The target is cytochrome b5 from Schizophora.

Target sequence: MSKEISLATVKEHNKPNDLWLIIDNRVYDVTKFLLEHPGGEDSLLEVAGRDGTKEFNDVGHSSEAREILKKFYIGDLAAEDIAKKKGPISATPTEANQETAAAPKQCCILH

Starting binder, an 85-residue minibinder: SRRRMIRMAKRLLKYIDMYLKRPSKKAARKIRRTMRRMYRRAKSKKLRRMLRRISRRLKKRPFSPEILKELRRQIDKYLLFQTPN

Structure prediction before any mutation:
Amino acid sequence: MSKEISLATVKEHNKPNDLWLIIDNRVYDVTKFLLEHPGGEDSLLEVAGRDGTKEFNDVGHSSEAREILKKFYIGDLAAEDIAKKKGPISATPTEANQETAAAPKQCCILH
Amino acid sequence: SRRRMIRMAKRLLKYIDMYLKRPSKKAARKIRRTMRRMYRRAKSKKLRRMLRRISRRLKKRPFSPEILKELRRQIDKYLLFQTPN
């Protein structure tokens, strides 16, 4: 069971008393964890309201740490936003870009 | 420097696991030394307070498994969401 959460919504939650972040396209509300975190609040705030997957993976975490993370899960990043983060050709390079560009959904060649 | 803290924290986890699996004076020394090194380099007051609190408890009950498991959990929490600058 999962709920989709837009990136725009996640970005609004970027304060010490209201802090969400994204790891591997999953959204976590870590507001209460900030109180339990034994240091490194600045690190959490650096990724607040955005994707912290790279930072998370660069550290390398135990299975126990990953179990701790699961407690804060609240939903998945919306599929549209997953497509936009890195790779989607931000749409548009050509003048007749995808032809259907203006119309309805724009997004990519594949559905 | 943050990378160094991350490496020390990971070593501390390893030494704690070694001690919990098989207690030894060698592992105990490594745990204490690593905690001291982390304490000296920590810029976060919360991290220093946690390390000091656990260290005091370990002095009262030397290397109690319960206290070491708590230290382990706190270090796992510390590592969660660190940003390697």

All structures and binding outcomes here are predictions drawn from modelled interfaces, not measurements.

## Round 1: K10Y and F81Y

The binder's K10, in helix 1, hydrogen-bonds to the backbone of target V59. Its F81, in the C-terminal loop, sits among target L21, I23, V30, F33, L44, F56 and L69. With tyrosine at both positions, predicted affinity falls sharply, and the starting design remains the incumbent. No reliable binding pose emerges. Burying a hydroxyl in so hydrophobic a pocket is probably costly, though K10Y may contribute too.

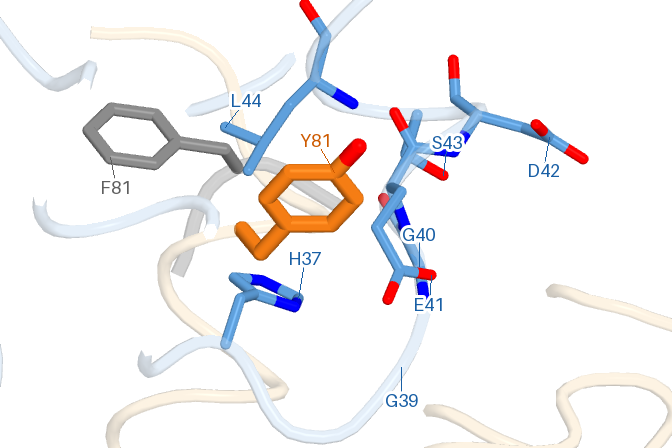
F81Y overlaid on the earlier pose, with the old side chain gray, the new one orange, and target residues, including H37, S43 and L44, blue. The close-ups each come from a single predicted structure, whose polar contacts are dashed; the text goes by what most predictions agree on, which may be fewer bonds.

## Round 2: R72Y and F81N

In binder helix 4, R72 forms a salt bridge with target E64, while F81 fills the hydrophobic pocket. Predicted affinity is far lower with the pair, and the model cannot place the binder with confidence. Tyrosine cannot supply the positive charge, and asparagine is small and polar for that pocket. Either could explain the loss.

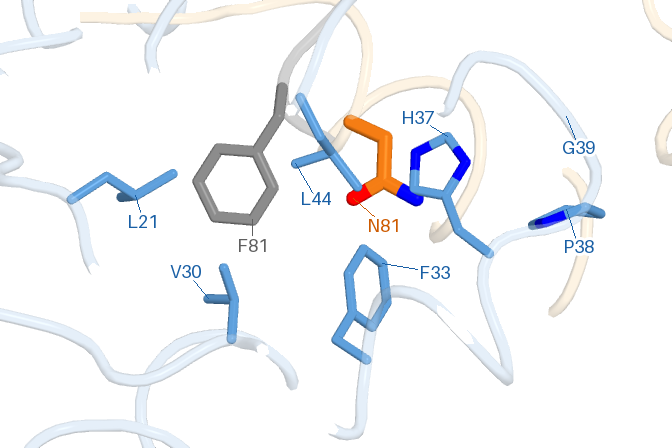
F81N overlaid on the earlier pose, near target L21, V30, F33 and L44.

## Round 3: L80T and T83N

Both changes are in the binder's C-terminal loop. L80 packs against target F33, F56, H61, A65 and I68, and its backbone hydrogen-bonds to H37. T83 hydrogen-bonds to target S43 and E46 and touches E55. The pair is expected to reduce affinity greatly, and the pose becomes uncertain. Threonine likely covers less of the nonpolar surface than leucine, but T83N cannot be cleared of a share.

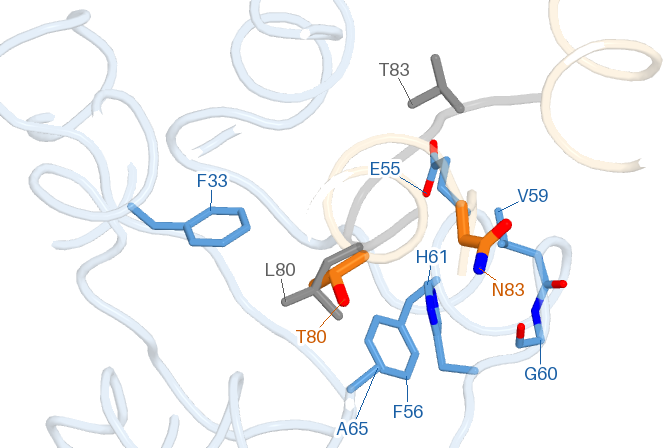
L80T and T83N overlaid on the earlier pose, with target F33, E55, F56 and H61.

## Round 4: K10V and K46Y

Binder K10 reaches the backbone of target V59. Binder K46, in helix 3, hydrogen-bonds to the backbone of target L34, lies against P38 and pairs with E41. Predicted affinity falls, and no dependable pose is found. Valine has no side-chain donor and tyrosine no charge, so the binder may lose a polar anchor on each helix.

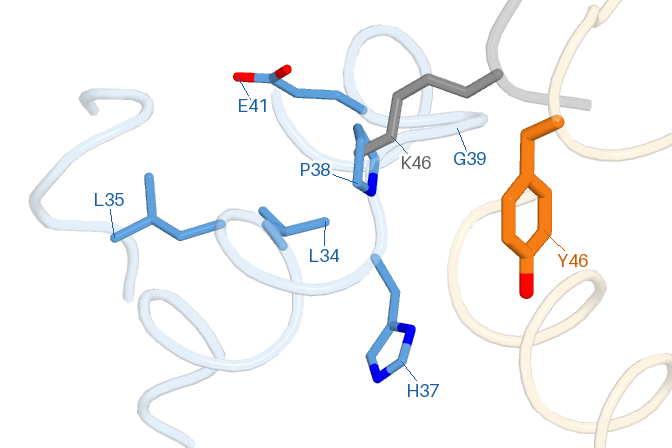
K46Y beside target L34, P38 and E41.

## Round 5: R72Y and D76Y

Binder R72 pairs with target E64. One turn along helix 4, D76 hydrogen-bonds to target S62 and touches A65, close to the like charge of E64. Two tyrosines here give much lower predicted affinity, with no trustworthy pose. Any relief of charge repulsion seems outweighed, perhaps by the loss of the salt bridge or by crowding from the rings.

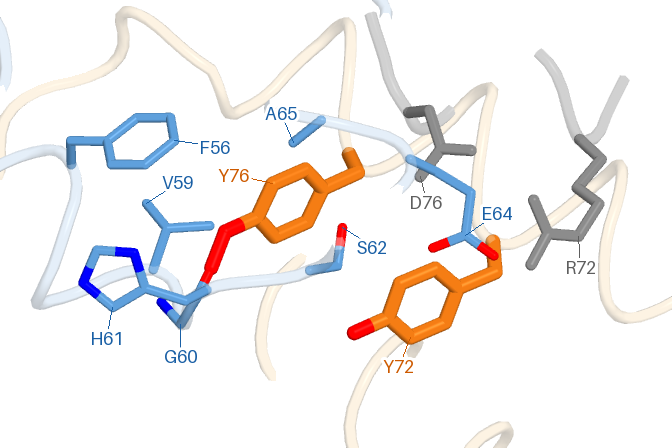
D76Y and R72Y near target S62, E64 and A65.

## Round 6: L80H

Binder L80 lies in the patch formed by target F33, F56, H61, A65 and I68. Histidine is expected to reduce affinity severely, and the complex no longer models with confidence. With only one change, the loss belongs to position 80. A flat, polar imidazole is probably a poor substitute for leucine among these mostly nonpolar neighbors.

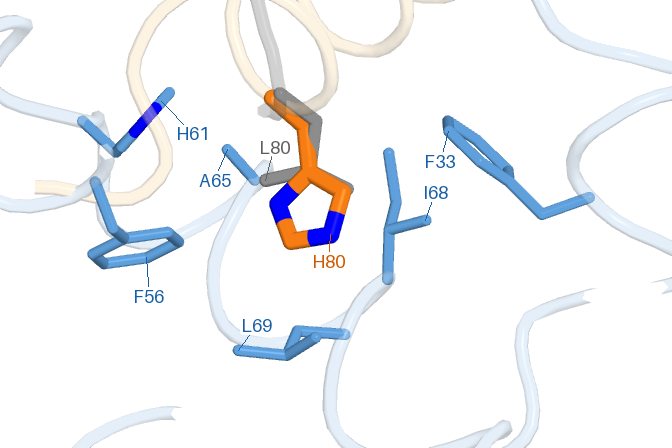
L80H overlaid on the earlier pose, among target F33, F56, H61, A65 and I68.

## Round 7: L80I and F81Q

Binder L80 and F81 occupy adjoining hydrophobic sites that share target F33 and F56. When both change, predicted affinity falls steeply and the binder has no settled placement. Glutamine's amide in the pocket is a plausible cause. Isoleucine stays hydrophobic but branches nearer the backbone, and its own effect is unresolved.

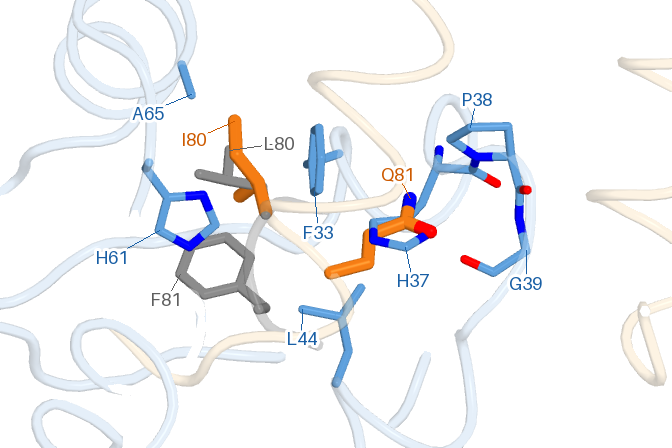
F81Q and L80I overlaid on the earlier pose, with target F33, L44, H61 and A65.

## Round 8: S44V and K77L

Binder S44, in the loop before helix 3, only grazes target G39 and G40. K77, in helix 4, packs against target F33 and P38, pairs with E36, and hydrogen-bonds through its backbone to H37. Predicted affinity is essentially unchanged, so the incumbent stays.

V44 rests on target G39. L77 keeps the F33 contact and the H37 bond and touches I68, but gives up E36 and P38. New packing may offset the lost salt bridge, or that bridge may matter little.

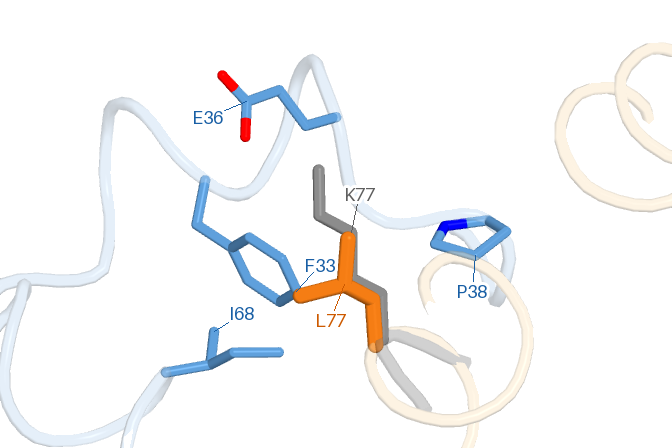
K77L with target F33, E36, P38 and I68.

## Round 9: K46R

Binder K46 contacts the backbone of target L34, the ring of P38 and the carboxylate of E41. With arginine, predicted affinity rises, and this design becomes the incumbent.

R46 keeps those contacts, adds a hydrogen bond to the backbone of target H37, and packs against L35 and G40. Binder L47 also settles against P38. The broad guanidinium group can likely serve several backbone carbonyls while still pairing with E41.

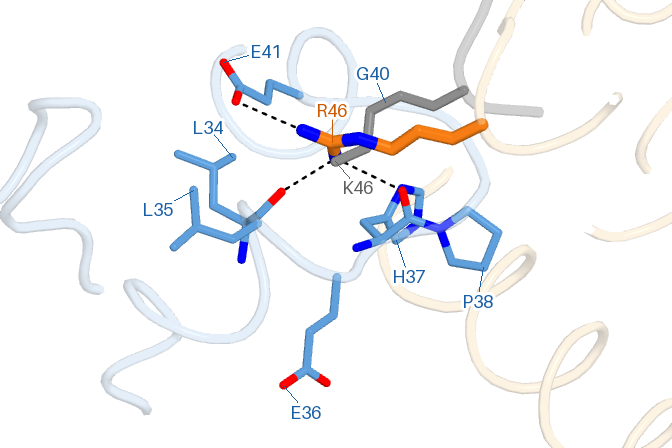
K46R beside target L34, L35, H37, P38, G40 and E41.

## Round 10: Y78E and L79I

At the end of binder helix 4, Y78 covers target P38 and G39 and hydrogen-bonds through its backbone to H37. L79 touches target V59. Predicted affinity is much lower for the pair, and no convincing pose remains. Glutamate removes a ring from the proline and brings negative charge to an acidic target. Isoleucine's branching may also disturb the helix end.

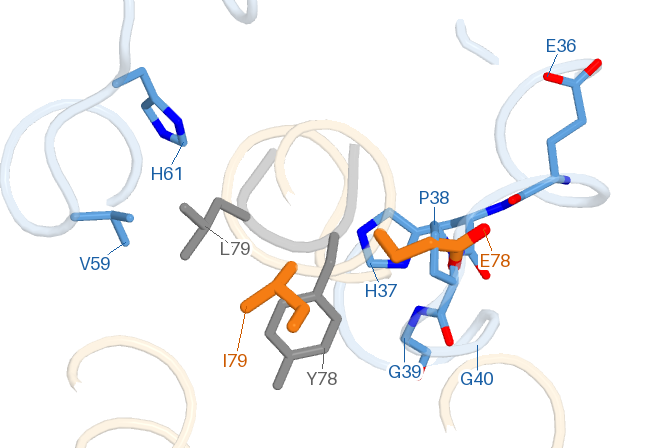
Y78E and L79I overlaid on the earlier pose, with target H37, P38, G39 and V59.

## Round 11: K77V

In the incumbent, binder K77 packs against target F33, P38 and I68, pairs with E36, and makes a backbone hydrogen bond to H37. Valine is expected to reduce affinity.

V77 touches only target F33 and H37, without the hydrogen bond. Binder S44 and L47 also lose their hydrogen bonds to P38, and S44 leaves G39. Since leucine dropped the charge at no net cost in round 8, albeit alongside S44V, valine's short, β-branched shape is the likelier problem.

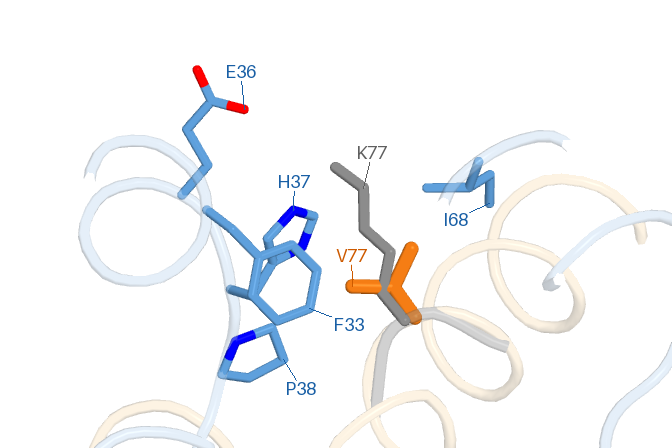
K77V with target F33, E36, H37, P38 and I68.

## Round 12: L47F and Q74K

Binder L47, in helix 3, packs against target P38 and shares a backbone hydrogen bond with it. Q74, in helix 4, just brushes the same proline. Predicted affinity falls a long way.

Neither new residue holds a steady contact. Binder S44 loses target P38 and G39, and R46 loses its bond to L34, although R2 gains one to S43. The binder seems to shift against this target loop, possibly because phenylalanine is too bulky, but Q74K could also be responsible.

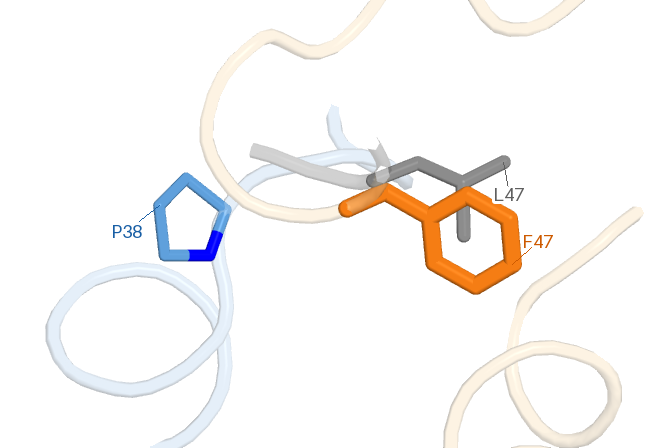
L47F next to target P38.

## Round 13: R72K and Q82M

Binder R72 pairs with target E64. Q82, in the C-terminal loop, makes only glancing contact with target H37, G39, S43, E55 and V59. Predicted affinity is higher, and both changes pass into the incumbent.

K72 preserves the salt bridge, and M82 packs against target H37. A flexible nonpolar chain may suit this spot better than an amide with no firm partner, though neither change is tested alone.

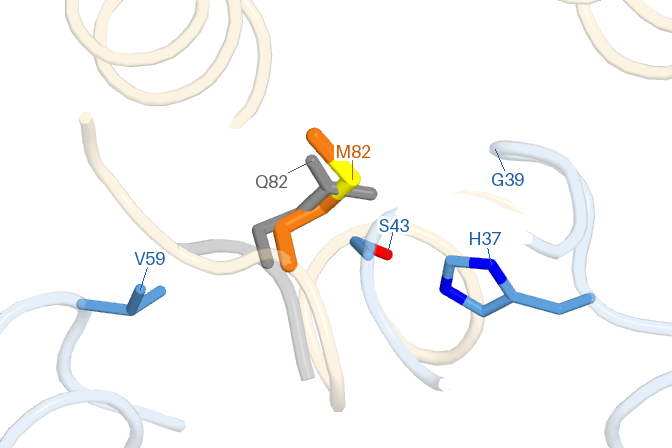
Q82M among target H37, G39, S43 and V59.

## Round 14: D76F and Y78H

Binder D76 hydrogen-bonds to target S62 and touches A65, while Y78 lies over P38 and G39 with its backbone bonded to H37. These changes are expected to reduce affinity heavily, and the pose is unreliable. Phenylalanine cannot bond to S62, and histidine offers the proline a smaller, more polar ring. Their separate costs are unknown.

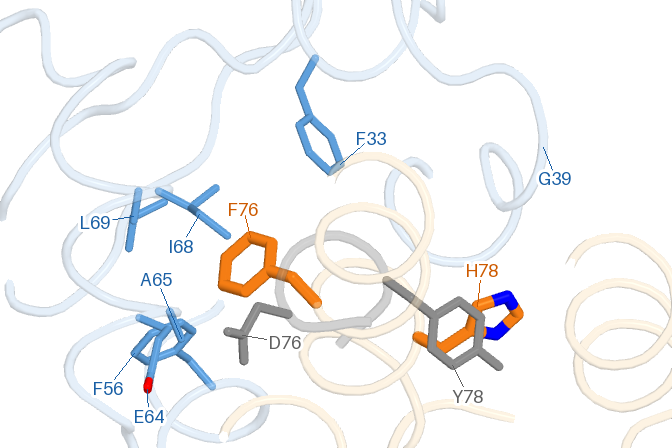
D76F and Y78H with target F33, G39, E64 and A65.

## Round 15: S44V and R73H

Binder S44 now hydrogen-bonds to the backbone of target P38 and touches G39. R73, in helix 4, has no lasting target contact. The pair is expected to enhance affinity, and both changes are carried forward.

V44 gives up the hydrogen bond but stays against target G39, and H73 packs against I68. That added contact could explain the gain. S44V also appeared in the neutral round 8, but with a different partner and incumbent, so the credit cannot be divided.

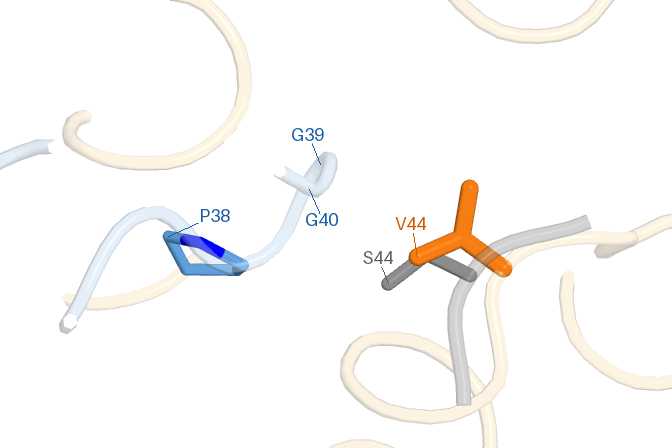
S44V beside target P38, G39 and G40.

## Round 16: K10R and R46A

Binder K10 bonds to the backbone of target V59. R46 bonds to the backbone of target L34, L35 and H37, packs against L35 and P38, and pairs with E41. Predicted affinity is far lower after these changes.

R10 keeps the V59 bond, whereas A46 retains only the P38 contact. Binder L80 gains a contact with target L69. The loss of arginine's polar network is the likely cause, in keeping with round 9.

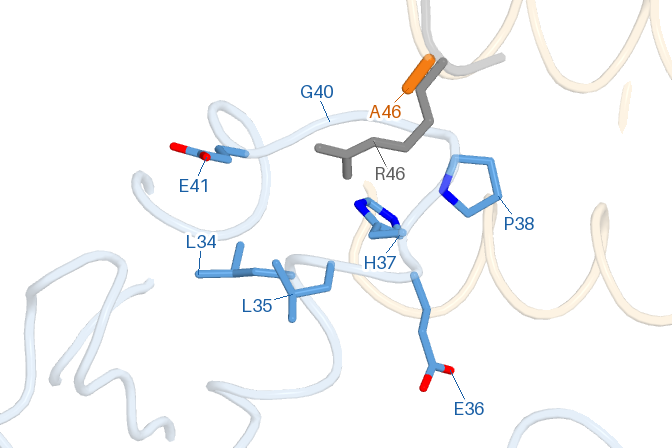
R46A with target L34, L35, H37, P38 and E41.

## Round 17: D76W

Binder D76 sits against target S62 and A65, near E64. With tryptophan as the only change, predicted affinity falls drastically and no credible pose is obtained. Tyrosine and phenylalanine here also came with large losses, though in pairs. The site probably needs the S62 bond, lacks room for a ring, or both.

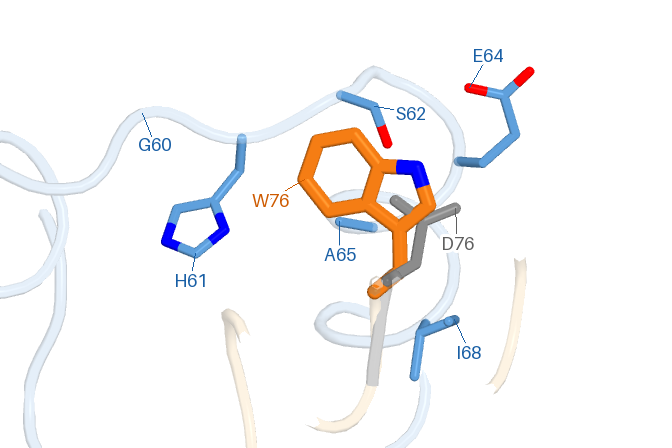
D76W overlaid on the earlier pose, near target S62, E64 and A65.

## Round 18: M50L

In the incumbent, M50 of binder helix 3 only skims target P38. Leucine leaves predicted affinity about level, and methionine is retained. L50 is just as loosely engaged, which suggests that this position at the rim contributes little with either side chain.

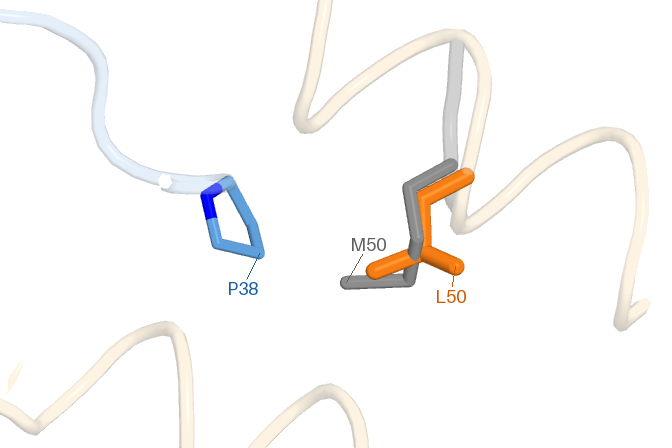
M50L near target P38.

## Round 19: L47Y and F81W

Binder L47 shares a backbone hydrogen bond with target P38. F81 packs against target L21, I23, V30, F33, L44 and L69, with its backbone bonded to S43. The larger side chains give much lower predicted affinity, and the incumbent stands.

Y47 touches target P38 but loses the bond. W81 contacts F33, H37 and L44, no longer reaching L21, I23, V30 or L69. Binder R46 loses its H37 bond and E41 salt bridge, and K77 loses its H37 bond, while P84 picks up target D58. Tryptophan may be too wide to enter fully, though a ring at 47 also accompanied disruption in round 12.

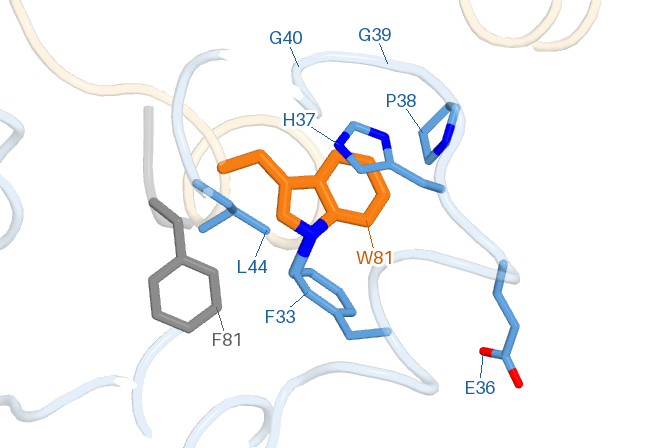
F81W with target F33, H37, P38 and L44.

## The resulting design

The best design is the round 15 incumbent, carrying S44V, K46R, R72K, R73H and Q82M. Its modelled interface is confident, and its predicted affinity is far higher than that of the start.

Final sequence: SRRRMIRMAKRLLKYIDMYLKRPSKKAARKIRRTMRRMYRRAKVKRLRRMLRRISRRLKKRPFSPEILKELKHQIDKYLLFMTPN

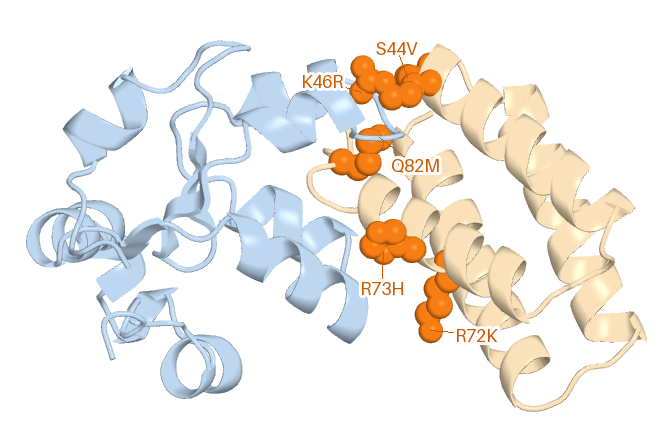
The whole final complex, with the target pale blue, the binder pale orange, and side chains that differ from the start as orange spheres.

## What this target wants

The predictions favor a hydrophobic anchor of binder L80 and F81, with leucine against target F33, F56, A65 and I68, and phenylalanine reaching L21, I23, V30, L44 and L69. Every variant altering either has much lower predicted affinity, although only L80H was tested alone. Polar replacements are best avoided, and tryptophan appears to sit too shallowly.

Along the target's L34 to E41 stretch, the predictions favor arginine at binder position 46, the one gain traced to a single change. They also favor keeping L47 and Y78 against target P38 and preserving the backbone bonds from binder 77, 78 and 80 to H37. Position 77 takes lysine and apparently leucine, but valine is disfavored, as are the variants with rings at 47.

Near target S62 and E64, the favored arrangement is a positive charge at binder 72 and aspartate, rather than an aromatic residue, at 76. A long hydrogen-bond donor at binder 10 maintains the link to target V59. Around these anchors, the predictions support modest packing from binder V44, H73 and M82 against target G39, I68 and H37 respectively, though each entered as part of a pair.